# Reading a nanobody interface on an SH3b domain-containing protein

The surface this nanobody covers is made of strands bearing hydrophobic side chains, flanked by loops rich in small polar residues and arginines. It belongs to an SH3b domain-containing protein from Aurantimonadaceae, and the sequence shown may be just one domain of it. All structures and binding effects here are computed, and none is measured.

Target sequence: MIRSLILCAATLAALATPATAAEVCGLDPNGDNYLAVREGPGSRFPELTRLGPSTYVDIIDVNASSTWFRVVAEGEPTGWVSARYTCR

Starting nanobody: QVQLVESGGGMVQPGGSLRLSCAASGFTFSDYDFSWVRRAPGKGPEWVSSIFVRLGFILYADSVKGRFTISRDNAKNTLYLQMNSLKPEDTALYYCAKNDIYSEDNDVDWGQGTQVTVSS

Predicted complex (target, then binder):
């Protein structure tokens, strides 16, 4: 009984899939094969980290011009990436 | 010339609904991405929702998720925002914006805005 109740509660929370899930795509494998994560929405902002191709991200914010996404990737600092390198 | 004309704003009680429209002209509507951005009195612009045609995303700010729905009708060159369960915090001037994430300019074309007022 106790394990069944815990599983029921967890399934309600765990079934919610974020509609904003995406992955890193469209990178040039013959160039810089990474997507920079920056402190702000623009190429002028300092780089925090780099994401490789197919890295899973959650989009949590969009800048006013809708050209940069604020993303969360597991094990990485939260920051801004160019929207053009994200896919469903 | 690029033109964006917002309409459908008005006064509504909390819990009410409004549907905003953005009529577009002067460009190929189906080629571009669009956003709704709002500006409350004394505040800067706040992103509300975007529809990205080539990326295949529809995105919402956390504050409107589940209450607002963005959509587009390419045959009518019109962007919509269906706003349900409205709150006083939704009171703002609402703008539609034309975006192109693949343009190096990152220029955004804005409409004049339509006022939404939610009060008892």
């Amino acid at each position: 009984m106790i394990r069944s109740l815990i599983l029921c509660a967890a399934t309600l929370a765990a079934l919610a899939t974020p509609a904003t899930a995406a992955e890193v795509c469209g990178l040039d494998p013959n160039g810089d094969n990474y997507l920079a994560v920056r402190e702000g929405p623009g190429s002028r902002f300092p780089e925090l980290t780099r994401l490789g191709p197919s890295t899973y991200v959650d989009i949590i914010d969009v800048n006013a011009s809708s050209t940069w996404f604020r993303v969360v990737a597991e094990g990485e600092p939260t920051g801004w990436v160019s929207a053009r390198y994200t896919c469903r | 010339q690029v033109q964006l004309v917002e309409s459908g704003g008005g006064m509504v009680q909390p819990g009410g609904s409004l549907r905003l429209s953005c009529a577009a002209s002067g460009f190929t509507f189906s080629d571009y991405d669009f956003s709704w951005v709002r500006r409350a009195p004394g505040k800067g612009p706040e992103w509300v929702s975007s529809i990205f045609v080539r990326l295949g995303f529809i995105l919402y700010a956390d504050s409107v998720k589940g209450r607002f729905t963005i959509s587009r009708d390419n045959a009518k060159n019109t962007l919509y925002l269906q706003m349900n369960s409205l709150k006083p915090e939704d009171t703002a001037l609402y703008y539609c914006a034309k975006n192109d994430i693949y343009s190096e300019d990152n220029d955004v074309d804005w409409g004049q805005g339509t006022q939404v007022t939610v009060s008892s």

Numbering runs sequentially along each chain, not by an antibody scheme. Target I59, V62 and F69 lie in strands, while N63 to T67, A83, R84 and T86 to R88 lie in loops. Each candidate adds one mutation to the reference, meaning the best design so far.

## The CDR3 and CDR2 loops

Is predicted binding worse or better with N106->S in CDR3? Neither; it is about the same. Binder N106 has no steady target contact, and serine only grazes target T67. Binder F57 loses its packing against target F69 and C87, and binder L59 against F69, at no evident cost. The starting design remains the reference.

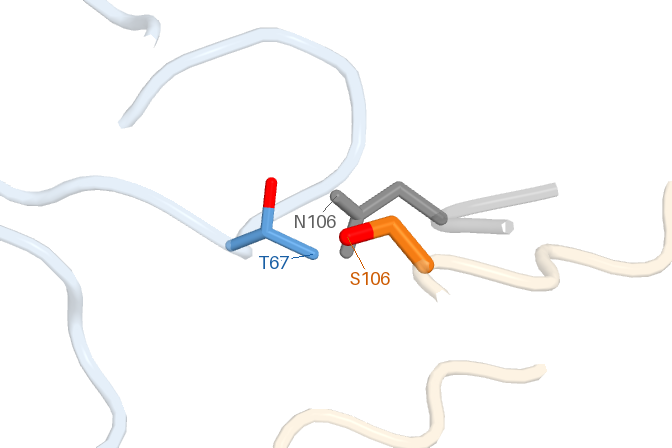
Binder N106->S beside target T67, with the old side chain in gray, the new one in orange and the target in blue. The close-ups each come from a single predicted structure, whose polar contacts are dashed; the text counts only contacts that most of the models share.

Does Y102->P in CDR3 leave computed binding increased, decreased or unchanged? Greatly decreased, so tyrosine stays. Binder Y102 rests against target R84 and hydrogen-bonds to it through the backbone, whereas the proline candidate has no reliable pose. Proline removes the aromatic ring, lacks an amide hydrogen and restricts the backbone, any of which could spoil this contact.

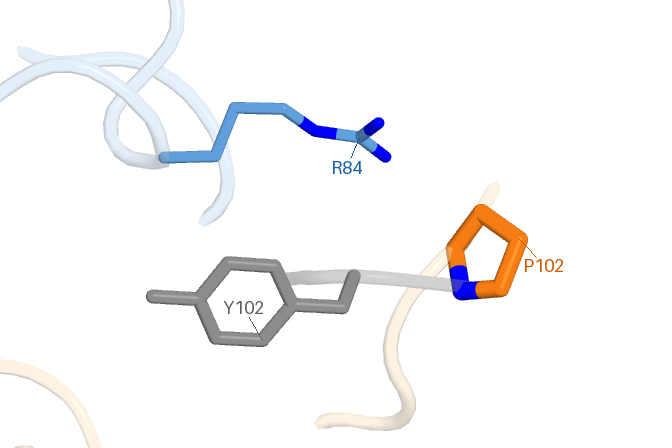
Binder Y102->P near target R84, with the candidate laid onto the reference pose.

What binding outcome is expected from L55->D in CDR2? Likely impaired, and the reference stands. Binder L55 lies against target F69, but with aspartate the binder cannot be placed confidently. A short, charged side chain is probably a poor substitute for leucine beside a nonpolar ring.

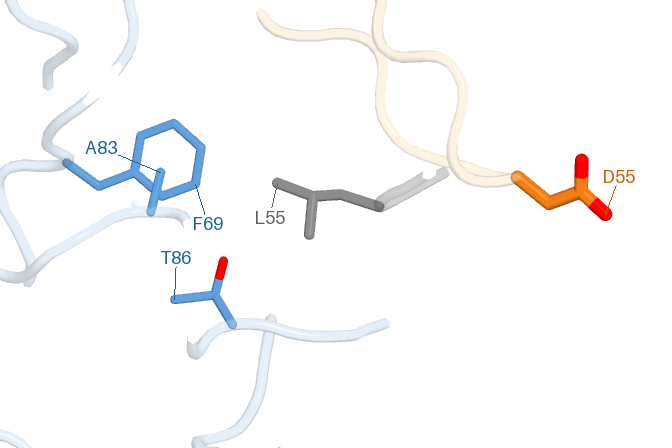
Binder L55->D near target F69, A83 and T86, with the candidate laid onto the reference pose.

Is V108->T in CDR3 a gain or a loss for modelled binding? Seemingly a wash, and valine stays. Both side chains merely brush target S65. Threonine has nearly the shape of valine, and so light a contact apparently makes little of the added hydroxyl.

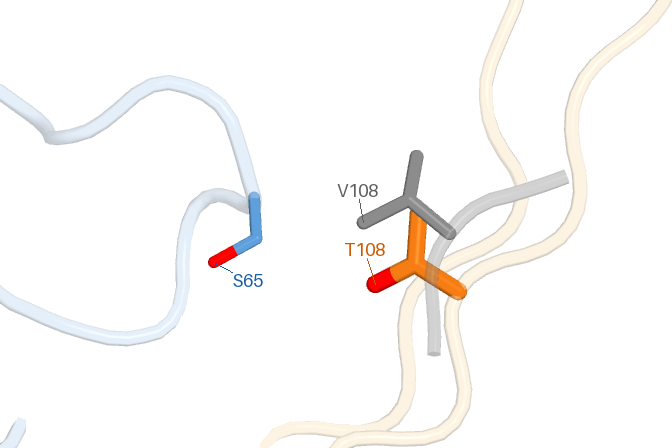
Binder V108->T beside target S65.

Is binding predicted to be worse or better with F52->S in CDR2? Far worse, so the reference is kept. Binder F52 sits against target S66 and F69, spanning a loop and a strand, and the serine candidate yields no trustworthy pose. Serine is presumably too small and polar to replace the surface that the ring supplies.

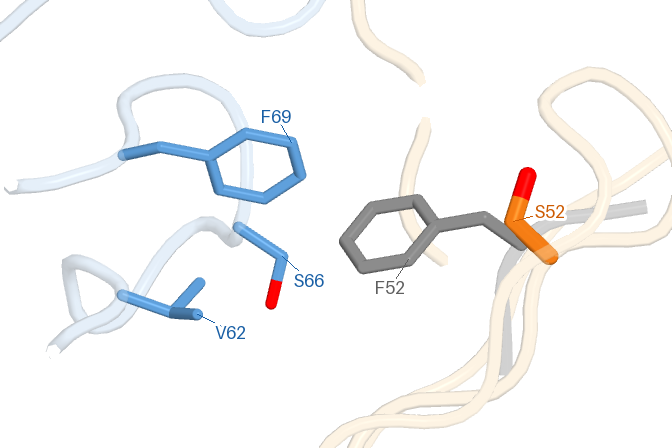
Binder F52->S near target V62, S66 and F69, with the candidate laid onto the reference pose.

How should the computed effect of I101->D in CDR3 on binding be classified? Essentially unchanged, and the mutation is not carried forward. Binder I101 packs against target T67 and A83 and makes a backbone hydrogen bond to R84. Aspartate instead lies against R84 and forms a salt bridge with it.

The pose also shifts: binder V37 and W47 reach target A64, binder Y102 reaches target S82, and binder F57 leaves target A22. These gains and losses seem to cancel.

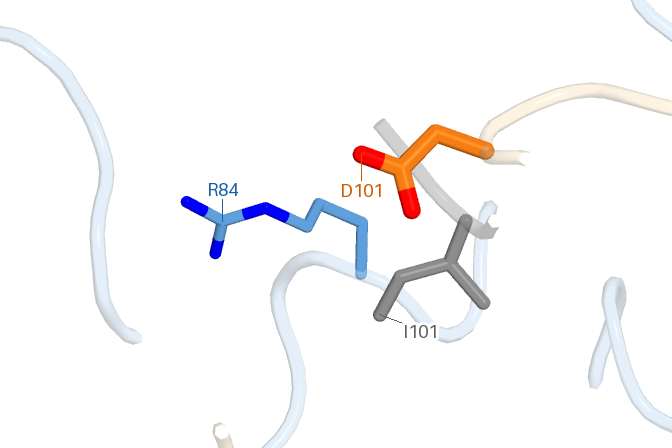
Binder I101->D beside target R84, with the old binder laid onto the new pose.

How is L55->R in CDR2 expected to bind relative to the reference? Likely more weakly, so leucine stays. Where leucine touches target F69, arginine leaves no dependable pose to inspect. Since both charges fare worse here, the likelier explanation is a preference for a nonpolar side chain.

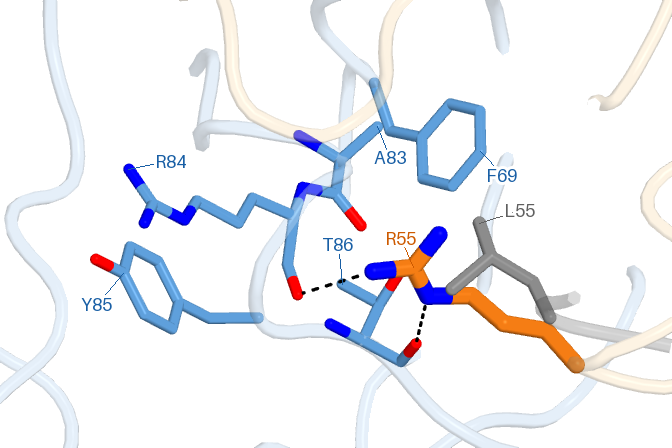
Binder L55->R with target F69, A83, R84, Y85 and T86.

## Around target S66 and the C-terminal residues

Would N99->F in CDR3 be a predicted gain or loss for binding? Seemingly a large gain, and this candidate becomes the reference. Binder N99 hydrogen-bonds to the backbone of target S65, while phenylalanine packs against target S66. Binder S103 also gains a backbone hydrogen bond to target R84.

The ring probably fills the space beside this loop better than the amide does. A polar target residue still offers surface to pack against, and a hydrogen bond may add little when water could supply the same bond.

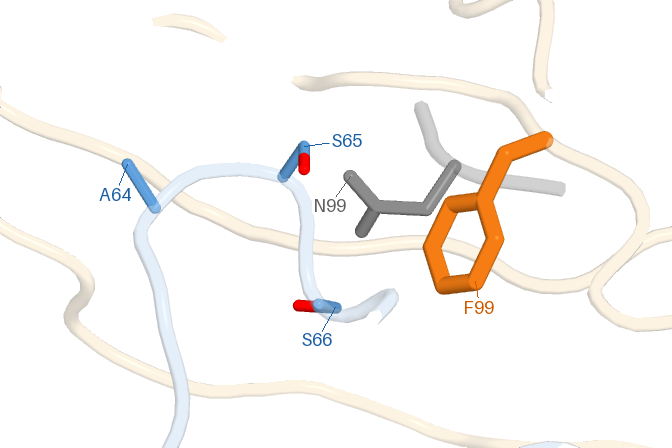
Binder N99->F beside target A64, S65 and S66.

Does F57->H in CDR2 increase modelled binding, decrease it or leave it unchanged? It leaves it about unchanged, and the reference holds. Binder F57 now touches target T20, A22, I59, F69, T86, C87 and R88. Histidine gives up T20 and A22 but hydrogen-bonds to target T86, including its backbone. The polar contacts may offset the lost packing.

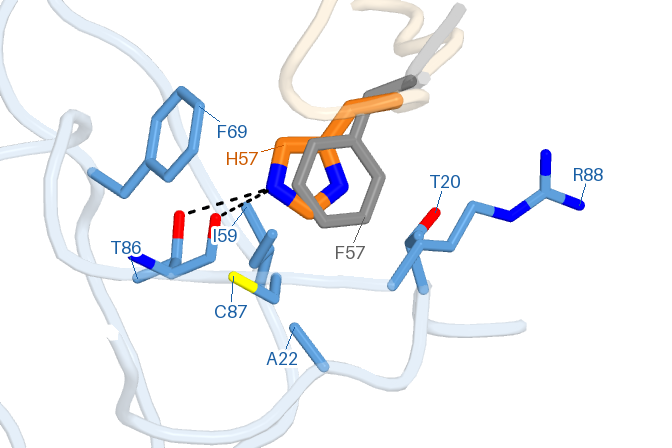
Binder F57->H among target T20, A22, I59, F69, T86, C87 and R88.

What is the expected binding outcome of I101->D now that binder F99 is present? Likely impaired, so isoleucine stays. Binder I101 packs against target T67, A83 and R84, with a backbone hydrogen bond to R84. Aspartate hardly reaches R84 and forms no salt bridge. Binder S103 loses its bond to R84, although binder D105 gains hydrogen bonds to target S65 and T67.

The same mutation is neutral in the starting design, perhaps because the salt bridge and shifted pose there repay the lost packing. An outcome need not transfer between references.

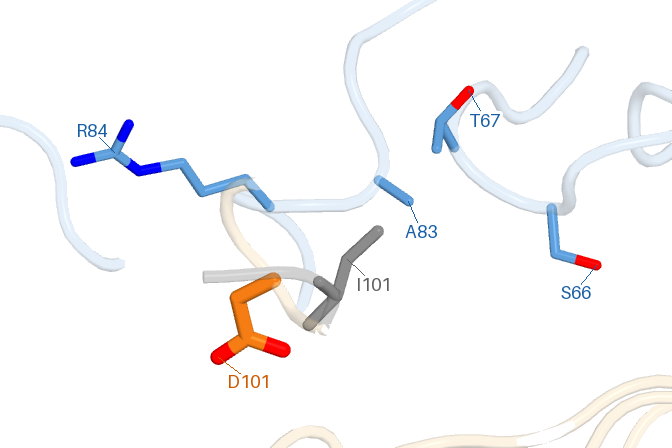
Binder I101->D with target S66, T67, A83 and R84.

Is computed binding worse or better with S50->Q in CDR2? Far worse, and the mutation is dropped. Binder S50 hydrogen-bonds to target S66, while the glutamine candidate cannot be positioned with confidence. With binder F52 and F99 also against S66, there may be no room for a longer side chain, even one able to hydrogen-bond.

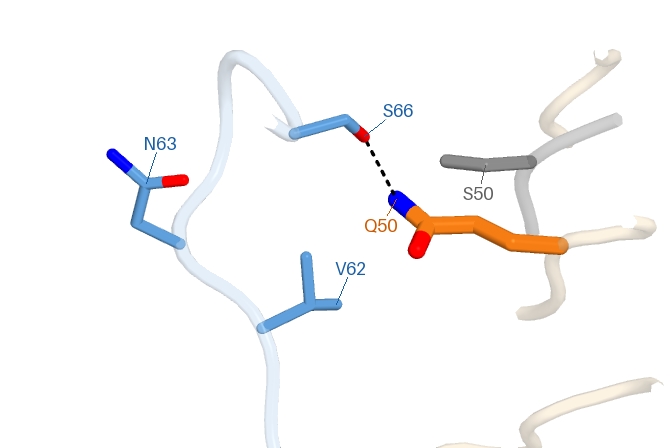
Binder S50->Q with target V62, N63 and S66.

Is predicted binding increased, decreased or unchanged by F57->V in CDR2? Increased, and the new reference carries both V57 and F99. Of the ring's broad contacts, valine keeps only target R88. Its neighbours change too: binder L55 gains packing against target C87 and R88, and binder Y102 hydrogen-bonds to the backbone of target T86.

Meanwhile binder L59 leaves target F69, and binder I101 loses target T67 and its backbone bond to R84. The smaller side chain may let the binder settle more favorably against the target's C-terminal end. A residue's own contacts are thus an incomplete guide to its worth.

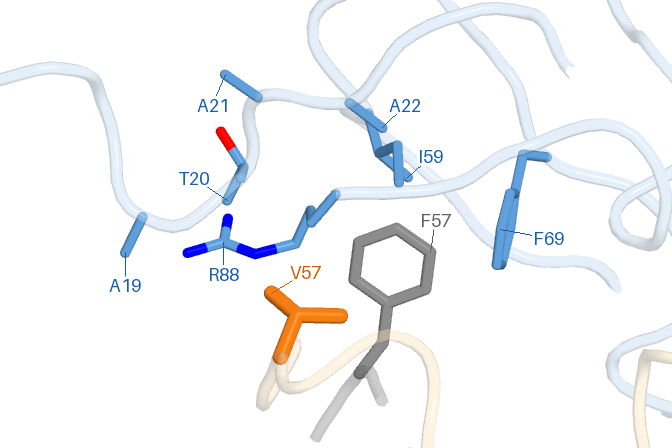
Binder F57->V with target A19 to A22, I59, F69 and R88.

## CDR3 and CDR2 along the target's loops

What binding is expected of S103->A in CDR3? Likely comparable to the reference, which is retained. Serine and alanine both only skim target R84, suggesting that the hydroxyl contributes little. Binder E104 loses its packing against R84 without a clear penalty.

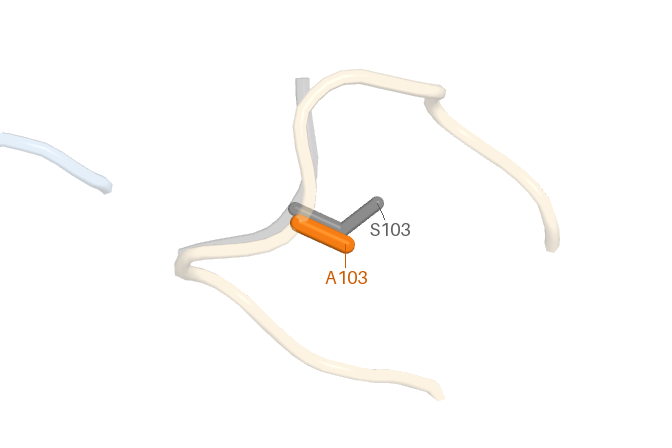
Binder S103->A, with no target residue close enough to be drawn.

Does F99->E in CDR3 come out as a gain or a loss for computed binding? Seemingly a heavy loss, so phenylalanine stays. Binder F99 rests on target S66, and the glutamate candidate has no convincing pose. Glutamate removes the ring and may put a charge where water has poor access. Both polar residues seen at this position rank far below phenylalanine.

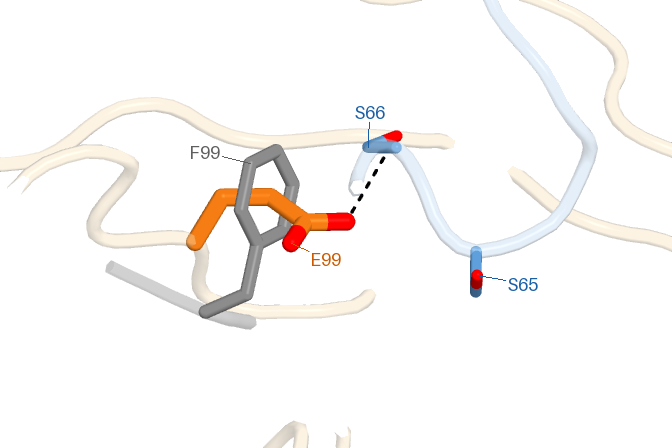
Binder F99->E beside target S65 and S66.

Is modelled binding worse or better with V57->Y in CDR2? Worse, and valine is kept. Binder V57 touches target R88, whereas tyrosine lies against target A19, T20 and A21 and hydrogen-bonds to the backbone of A21. Those contacts apparently do not repay the added bulk, which fits valine also ranking above phenylalanine and histidine.

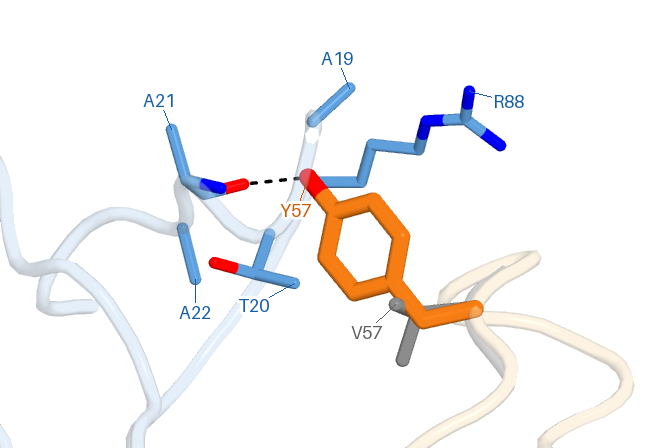
Binder V57->Y with target A19 to A22 and R88.

How should the predicted binding effect of L55->R be classified with binder V57 and F99 in place? Sharply decreased, and the reference stands. Binder L55 now packs against target F69, C87 and R88 and makes a backbone hydrogen bond to R88. Arginine again gives no reliable pose. The penalty is larger than before, plausibly because leucine now does more and a positive charge would sit near target R88.

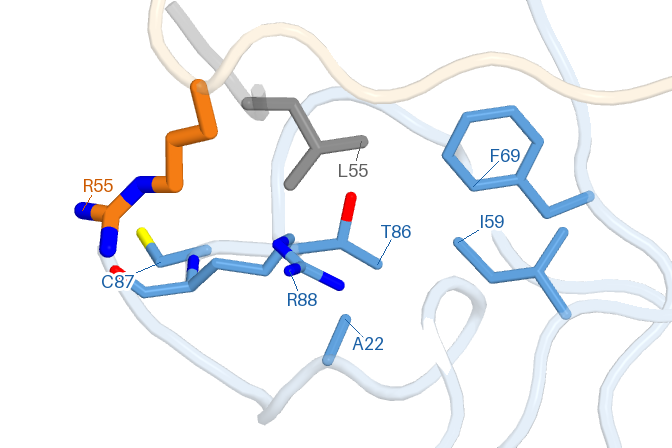
Binder L55->R near target A22, I59, F69 and T86 to R88, with the candidate laid onto the reference pose.

What is the expected effect on binding of N106->G in CDR3? Likely little or none, and asparagine stays. Binder N106 touches target T67 in this reference, while glycine has no lasting contact. Together with the serine candidate, this suggests that the side chain matters little.

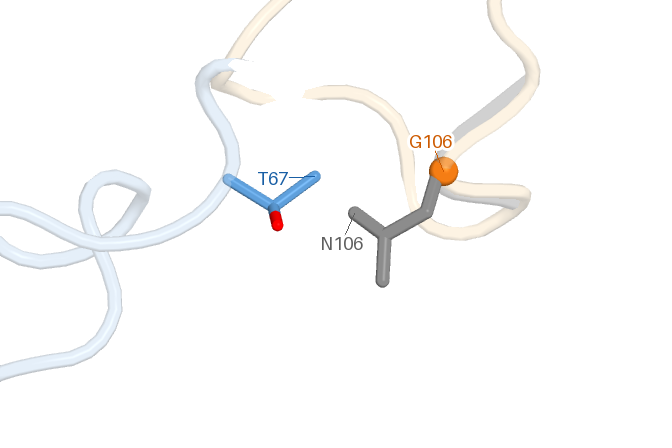
Binder N106->G beside target T67.

## The CDR1 region

Is F34->M in CDR1 a gain or a loss for predicted binding? Seemingly a gain, and it joins the reference. Neither side chain makes steady contact with the target, and the neighbouring binder S35 loses its hydrogen bond to target S66. The contacts do not explain this improvement.

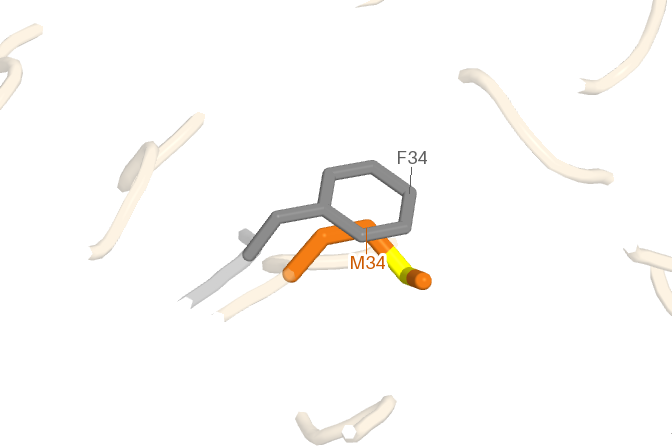
Binder F34->M, with no target residue near enough to be drawn.

## The whole interface

The best design overall combines F34->M, F57->V and N99->F. It is predicted to bind far better than the start, and its interface is modelled with confidence.

Its sequence: QVQLVESGGGMVQPGGSLRLSCAASGFTFSDYDMSWVRRAPGKGPEWVSSIFVRLGVILYADSVKGRFTISRDNAKNTLYLQMNSLKPEDTALYYCAKFDIYSEDNDVDWGQGTQVTVSS

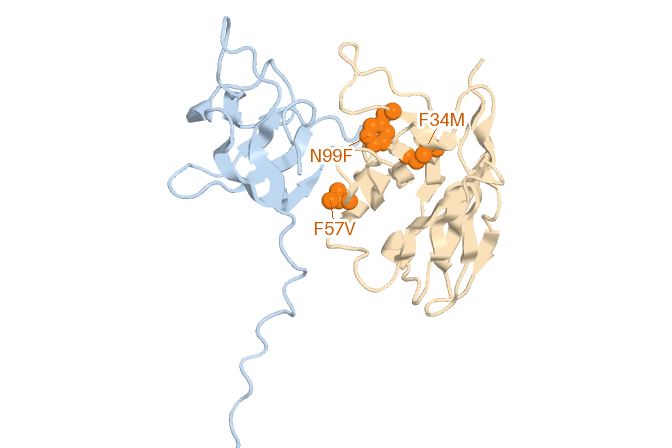
The whole final complex, with the target in pale blue, the binder in pale orange and the side chains that differ from the start as orange spheres.

Around target S66, the predictions favor a small hydrogen-bonding serine at binder position 50, flanked by aromatic rings at 52 and 99. Toward target F69, C87 and R88, they favor a nonpolar leucine at binder 55 and a compact valine at 57. Beside target A83 and R84, they favor isoleucine at binder 101, once F99 is present, and tyrosine at 102.

In the final model, binder P45, W47 and L59 add framework packing and binder E104 forms a salt bridge with target R84, though no candidate tests these positions. Methionine is preferred at binder 34 for reasons unknown, while 103, 106 and 108 tolerate the small substitutions tried.

On the binder, the predictions advise against either charge at 55, an acid at 99 or at 101 alongside F99, serine at 52, a longer side chain such as glutamine at 50, a bulky ring at 57, and proline at 102.